Designing a minibinder for a fish mitochondrial Rho GTPase

The surface this binder covers is mostly helical, with leucines, an isoleucine, a methionine and a phenylalanine lying among polar and positively charged side chains. It belongs to mitochondrial Rho GTPase 1-A-like from Percomorphaceae, and the binder is a 77-residue, four-helix miniprotein. All structures and effects on binding here are computed estimates that no experiment has checked.

Target sequence: PQLTCVSFLLQLKLSCIKALTRIFKITDLDNDGILNDNELNFFQRTCFNTPLAPQALEDVKNVVRRNMADGVKDNGLTLKGFLFLHTLFIQRGRHETTWTVLRRFGYDDDLELTQEYLFPM

Starting binder: SESIFEELFENDPKFAKAFKKFMDAVIDIVEDEDASDEDKEKTLKEAIKQFKNFLQELAKNGNPYAEELLKELLQAA

Here is the predicted structure of the unmutated complex.
Amino acid sequence: PQLTCVSFLLQLKLSCIKALTRIFKITDLDNDGILNDNELNFFQRTCFNTPLAPQALEDVKNVVRRNMADGVKDNGLTLKGFLFLHTLFIQRGRHETTWTVLRRFGYDDDLELTQEYLFPM
Amino acid sequence: SESIFEELFENDPKFAKAFKKFMDAVIDIVEDEDASDEDKEKTLKEAIKQFKNFLQELAKNGNPYAEELLKELLQAA
């Protein structure tokens, strides 16, 4: 029951949409609806323990911008862009990128927050 | 390196438009602070159904990428 690109979007459960939206809102530190470069690097460190190189960050934004213009605003990712990016990861066979993100923000295989995440020591 | 989705999205303007409309519906669901989770599920299922119906029409009209994408959907279920 791993997500595929089309299965992710065509069999999307509200819980999956809510999980990714929650992650976007946590990452959006200044609550302006846009993930700027600093927020995206914080996101990358949180999920993968390393920042993106500046060119790699621009490449990601350019892929989103080229395919979905309103996915980038003020040189940052909107929620739509964030969700589209995860669609691209899954379709390119990189579904584990999205699951890495979900697990890092406390979600189990059923998209429920784990007890350890909810009640950290 | 390009997937079937990327081929359709970049080369079929009707597919790209339909997918963007679906994404707009997803954003509307998320941003609706008044709707219940049950109503949001119904709205999401309807949006998915409409996009799937569009993909079926694209395949019916002979688009081989749409046929393959539908096959992937059936295998994923």

Edits always refer to the binder, and target residues are marked as such. Each variant is built on the running best and compared with it, beginning with the starting design.

1. What happens with F5Q and E10R in helix 1, plus M23D and V26I in helix 2? Predicted affinity is far lower, and the model cannot place the binder reliably. In the starting design, F5 rests against target F84, T87 and Q91, while M23 meets target M68, K80 and L83. Putting polar groups into these largely greasy sites is plausibly costly, though the other edits may contribute.

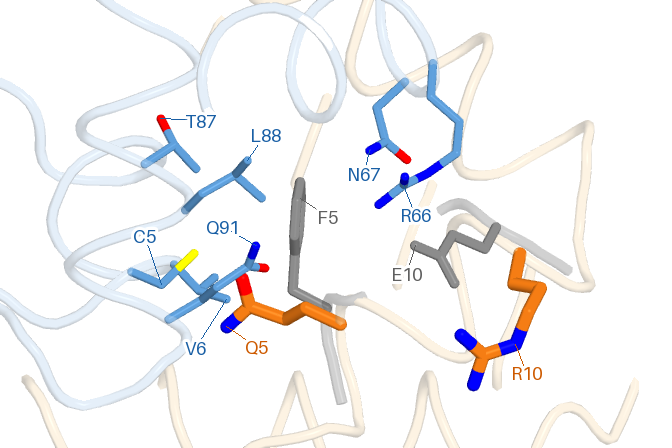
F5Q and E10R, with the variant laid onto the earlier pose near target R66, N67, T87 and Q91; old side chains are gray, new ones orange and target residues blue. The close-ups each come from a single predicted structure, whose polar contacts are dashed; the text counts only contacts that most of the models share.

2. How does helix 2 take V26W and V30K? The variant scores far below the running best, with no dependable docking. The small valines lie against target I17 and T21, respectively. Tryptophan may be too bulky for the first site, and lysine brings positive charge near target K18.

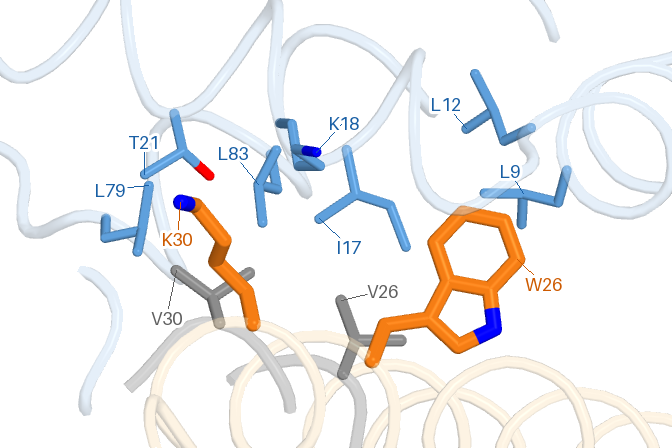
V26W and V30K beside target I17, K18 and T21.

3. What about F5Y and E10D in helix 1, with D24Y and I29F in helix 2? This is a far poorer predicted binder, and its placement is uncertain. D24Y removes the acid that pairs with target K80, and F5Y adds a hydroxyl to a ring in mostly nonpolar surroundings. Either could matter, whereas the original E10 and I29 only graze the target.

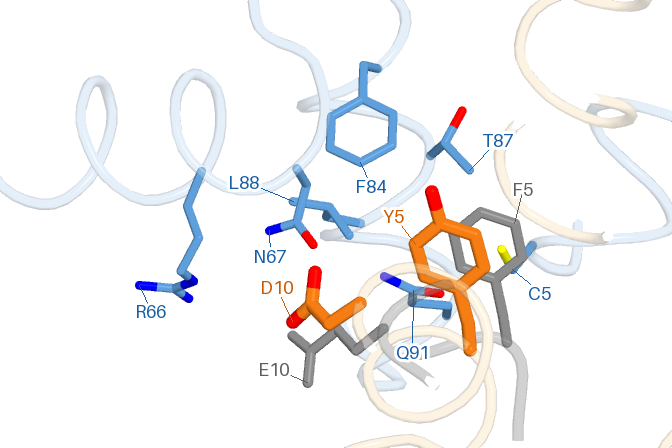
F5Y and E10D, with the variant laid onto the earlier pose near target N67, F84, T87 and Q91.

4. What do E72K and L73I do in helix 4? Predicted affinity is higher, and both edits are carried forward. I73 meets target L10 just as the leucine did, and position 72 has no lasting contact in either form. Elsewhere, binder E6 gains contact with target L88. A subtle change in seating is possible, but the contacts do not clearly explain the gain.

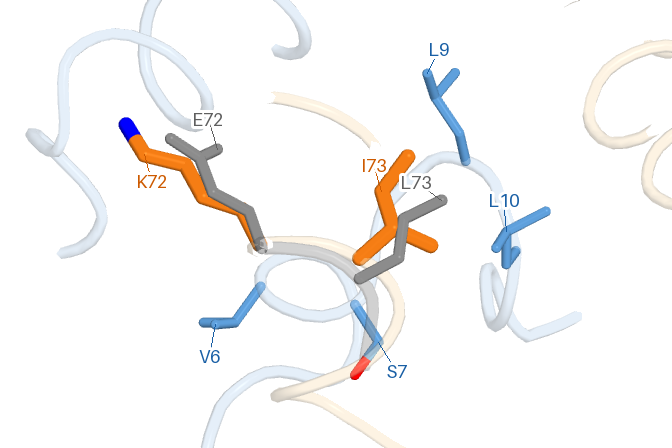
L73I and E72K near target L9 and L10.

5. Where do F5R in helix 1 and F22V in helix 2 lead? The variant scores far below the running best. F5 lies against target F84, T87, L88 and Q91, but arginine holds none of these, and position 22 loses its faint contacts. The binder moves, and its E6 no longer forms a salt bridge with target R92. A charged side chain seems ill suited to the patch that F5 covers.

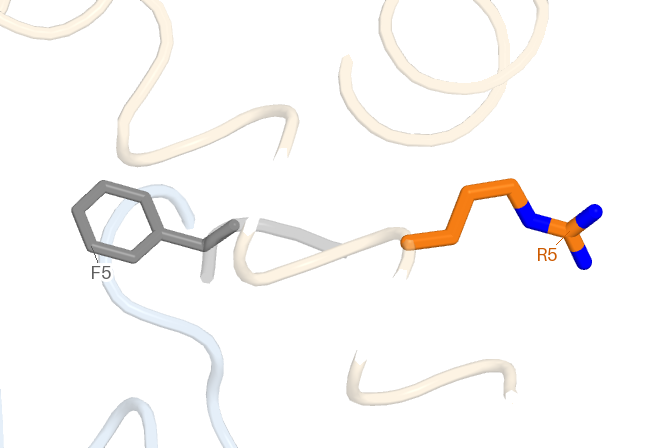
F5R, with the old binder laid onto the new pose and no target residue close enough to draw.

6. What comes of F19Y in helix 2 and L69N in helix 4? Predicted affinity is far lower. The tyrosine keeps the phenylalanine's contacts with target L9 and F84 and makes a hydrogen bond to target T87. Meanwhile, position 69 loses its light touch on target Q91, and binder I73 leaves target L10. Asparagine may unsettle helix 4, and the new hydrogen bond is not enough to rescue the pair.

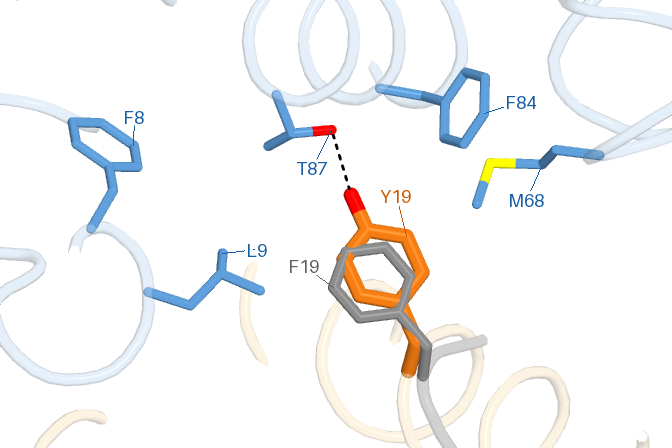
F19Y among target L9, M68, F84 and T87.

7. How do S3T in the opening loop, E6K in helix 1, E41D in helix 3 and A76M in helix 4 fare? They make a far poorer predicted binder that finds no convincing position on the target. E6K is the natural suspect, since it turns the salt-bridge partner of target R92 into a like charge. S3 also touches target Q91, while E41 and A76 make only glancing contacts.

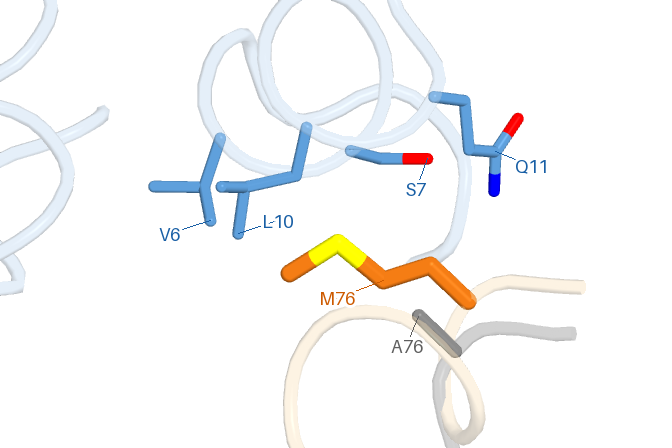
A76M near target S7, L10 and Q11.

8. What is the effect of L44F in helix 3 and A77Q at the C terminus? The variant scores above the running best and replaces it. Leucine meets target L14 and I17, and the broader phenylalanine also reaches target L12 and K13. Position 77 gives up a faint contact with target Q11. The ring's wider coverage may explain the gain, although binder E2 also picks up a salt bridge to target R92 and a few contacts elsewhere lapse.

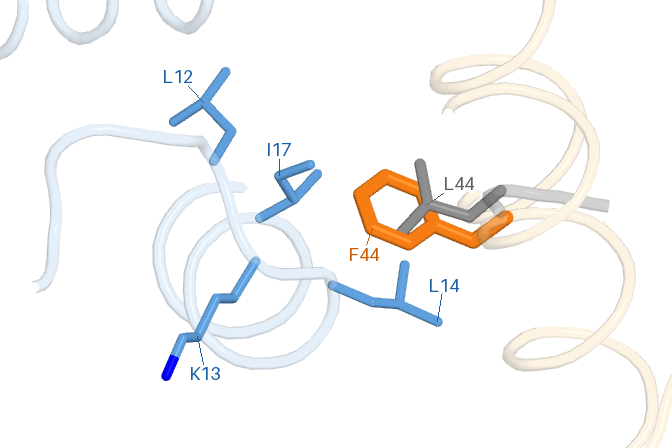
L44F against target L12, K13, L14 and I17.

9. What follows from E10D in helix 1 and I27Y in helix 2? Predicted affinity is far lower, with no trustworthy arrangement of the complex. I27 sits against target L79 and K80, where tyrosine may not fit. E10 only brushes target N67, but aspartate is less favorable in helices, so that edit cannot be cleared.

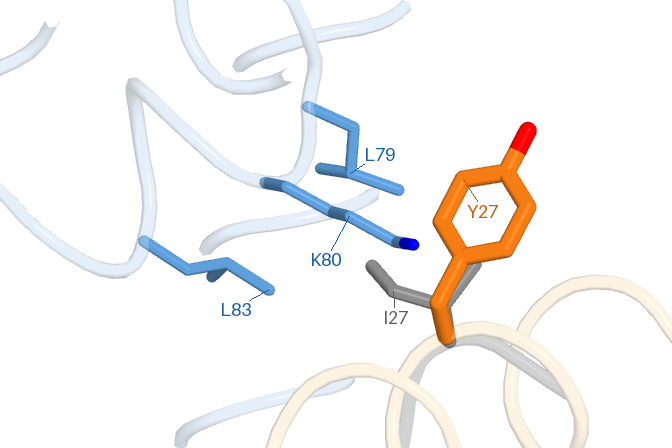
I27Y beside target L79, K80 and L83.

10. What about E2R and Q77N at the two ends, with I29F in helix 2 and F44M in helix 3? The result is a far poorer predicted binder. Arginine loses the salt bridge to target R92, and position 29 loses target L14. Methionine keeps only target L14 from the ring's broad footprint, while position 77 stays out of contact. Binder D37 also parts from target K18, so the cost probably comes from several places.

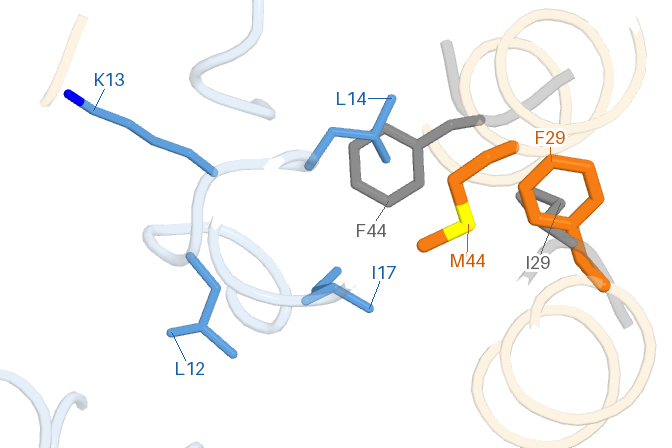
F44M and I29F near target L12, K13, L14 and I17.

11. How does the design respond to F9L in helix 1, K20S in helix 2, and K52I and Q56K in helix 3? It is a better predicted binder, and all four edits are kept. Binder L9 still meets target F84 but lets go of target N67. K20 only skims target N67 and M68, whereas serine forms a hydrogen bond with target K80. Trading a positive charge for that bond may help, as may binder D24 no longer lying close to the like charge of target D70. Positions 52 and 56 stay off the interface, and no edit can be credited alone.

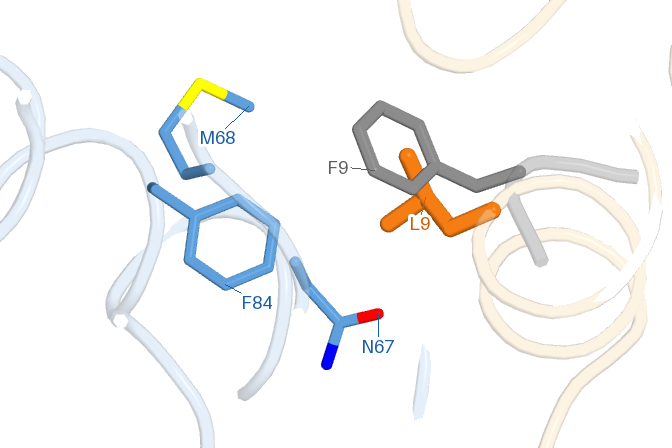
F9L near target N67, M68 and F84.

12. What happens with F5I in helix 1 and D24P in helix 2? The variant scores far below the running best. Isoleucine retains only target Q91 from the phenylalanine's contacts. Proline touches target K80 but cannot form a salt bridge, and binder S20 and M23 lose that lysine too. Proline in mid-helix probably disturbs the backbone along this whole stretch.

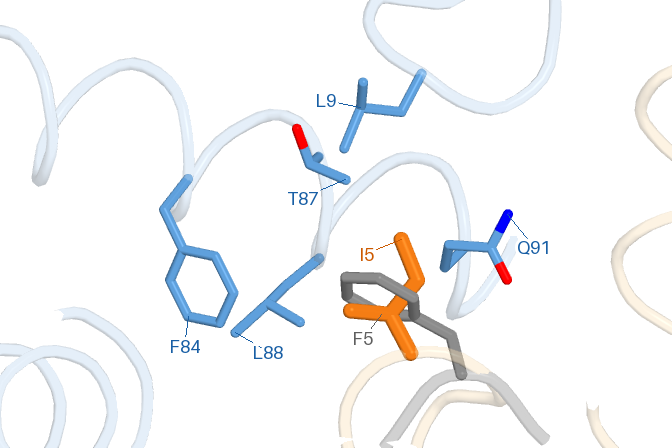
F5I near target F84, T87, L88 and Q91.

13. What do L9K in helix 1, E31P in helix 2, F44H in helix 3 and L69F in helix 4 do together? Predicted affinity is far lower, and the binding mode becomes uncertain. Lysine replaces a greasy partner of target F84, and histidine puts a more polar ring where F44 covers target L14 and I17. Positions 31 and 69 start with only marginal contacts, though proline could distort helix 2.

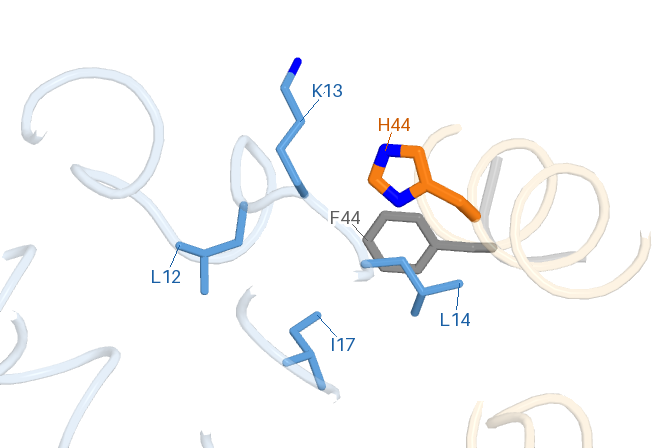
F44H, with the variant laid onto the earlier pose beside target L14 and I17.

14. And I4P in helix 1 with K21Q in helix 2? The variant scores about level with the running best, which stays in place. Neither position holds on to the target before or after. Proline is often tolerated in a helix's first turn, which may be why it costs so little here.

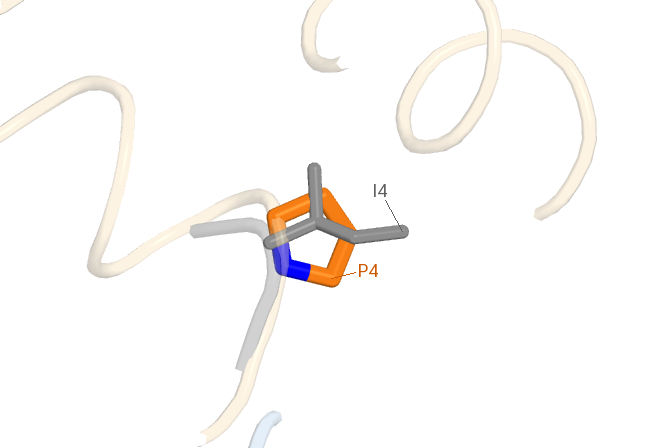
I4P, with no target residue close enough to draw.

15. Where do F5K in helix 1 and M23I in helix 2 leave the design? It is a far poorer predicted binder. Lysine loses all of the phenylalanine's contacts, as arginine did. M23 spans target M68, K80, L83 and F84, but the shorter, branched isoleucine reaches only target K80 and L83. The binder settles differently, perhaps because both edits loosen its hold around target F84.

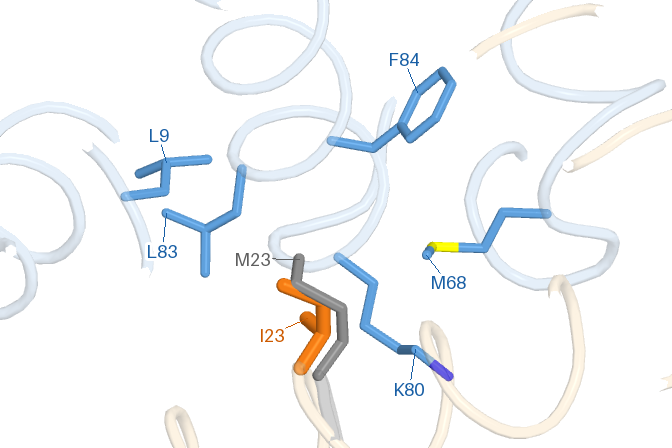
M23I among target M68, K80, L83 and F84.

16. What comes of E6N in helix 1 and V30Y in helix 2? Predicted affinity is far lower. Neutral asparagine only grazes target L88, Q91 and R92, and the binder repositions, so the salt bridges from both E6 and E2 to target R92 disappear. Tyrosine keeps target T21 but trades target I17 for target K18. Lost charge pairing and extra bulk are both plausible causes.

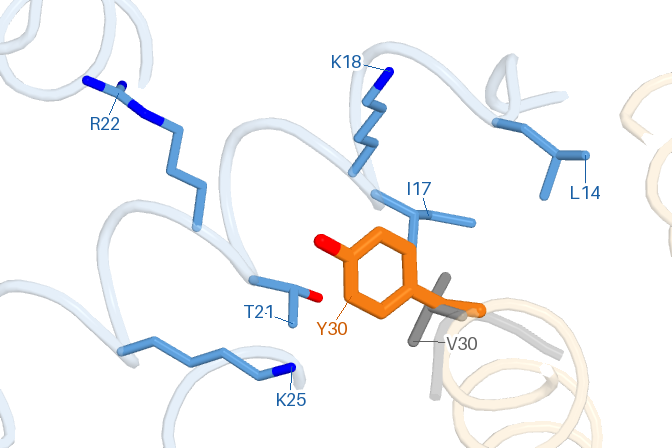
V30Y near target I17, K18 and T21.

17. How do F5L in helix 1 and L69Y in helix 4 compare? Predicted affinity is about unchanged, so neither is carried forward. Leucine keeps only target Q91, while tyrosine turns a faint touch on that residue into a firmer one and adds target L10. The tyrosine may compensate for the missing ring. Isoleucine at position 5 has the same reduced footprint, which suggests that D24P accounts for some of the drop in variant 12.

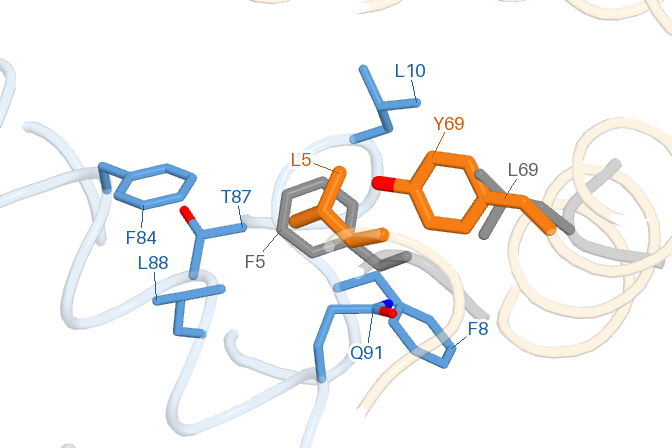
F5L and L69Y near target L10, F84, T87, L88 and Q91.

The best design overall is variant 11, which carries F9L, K20S, L44F, K52I, Q56K, E72K, L73I and A77Q. It is a far better predicted binder than the start, and its interface is modeled with confidence.

Final binder: SESIFEELLENDPKFAKAFSKFMDAVIDIVEDEDASDEDKEKTFKEAIKQFINFLKELAKNGNPYAEELLKKILQAQ

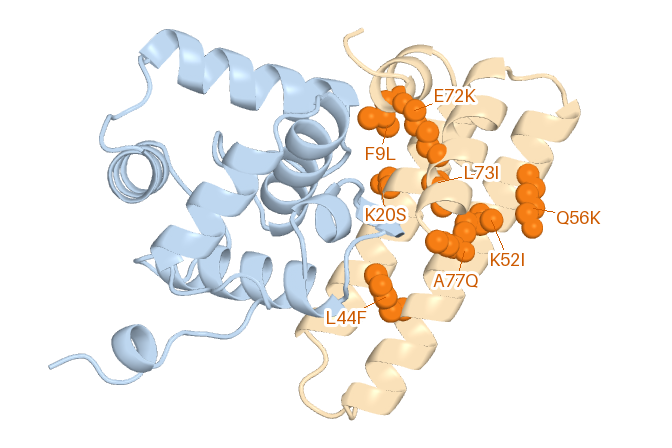
The final complex, with the target pale blue, the binder pale orange and side chains that differ from the start as orange spheres.

The predictions favor hydrophobic coverage of two parts of this target. Around target M68, L83, F84 and L88, the binder offers F5, L9, F19 and the long, flexible M23. Leucine can serve at position 5, at least alongside Y69. Along target L14, I17 and T21, the preference is for a broad ring at position 44 and compact valines at 26 and 30. Nearby, binder I27 covers target L79, and binder I73 meets target L10.

The favored polar contacts answer the target's positive charges: binder E2 and E6 pair with target R92, binder S20 and D24 with target K80, and binder D37 with target K18. Since every variant combines edits, the cautions are inferences. The predictions argue against polar or charged side chains at positions 5, 9, 23 and 44, bulky ones at 26, 27 and 30, proline in mid-helix, and removing the acids that face target R92 and K80.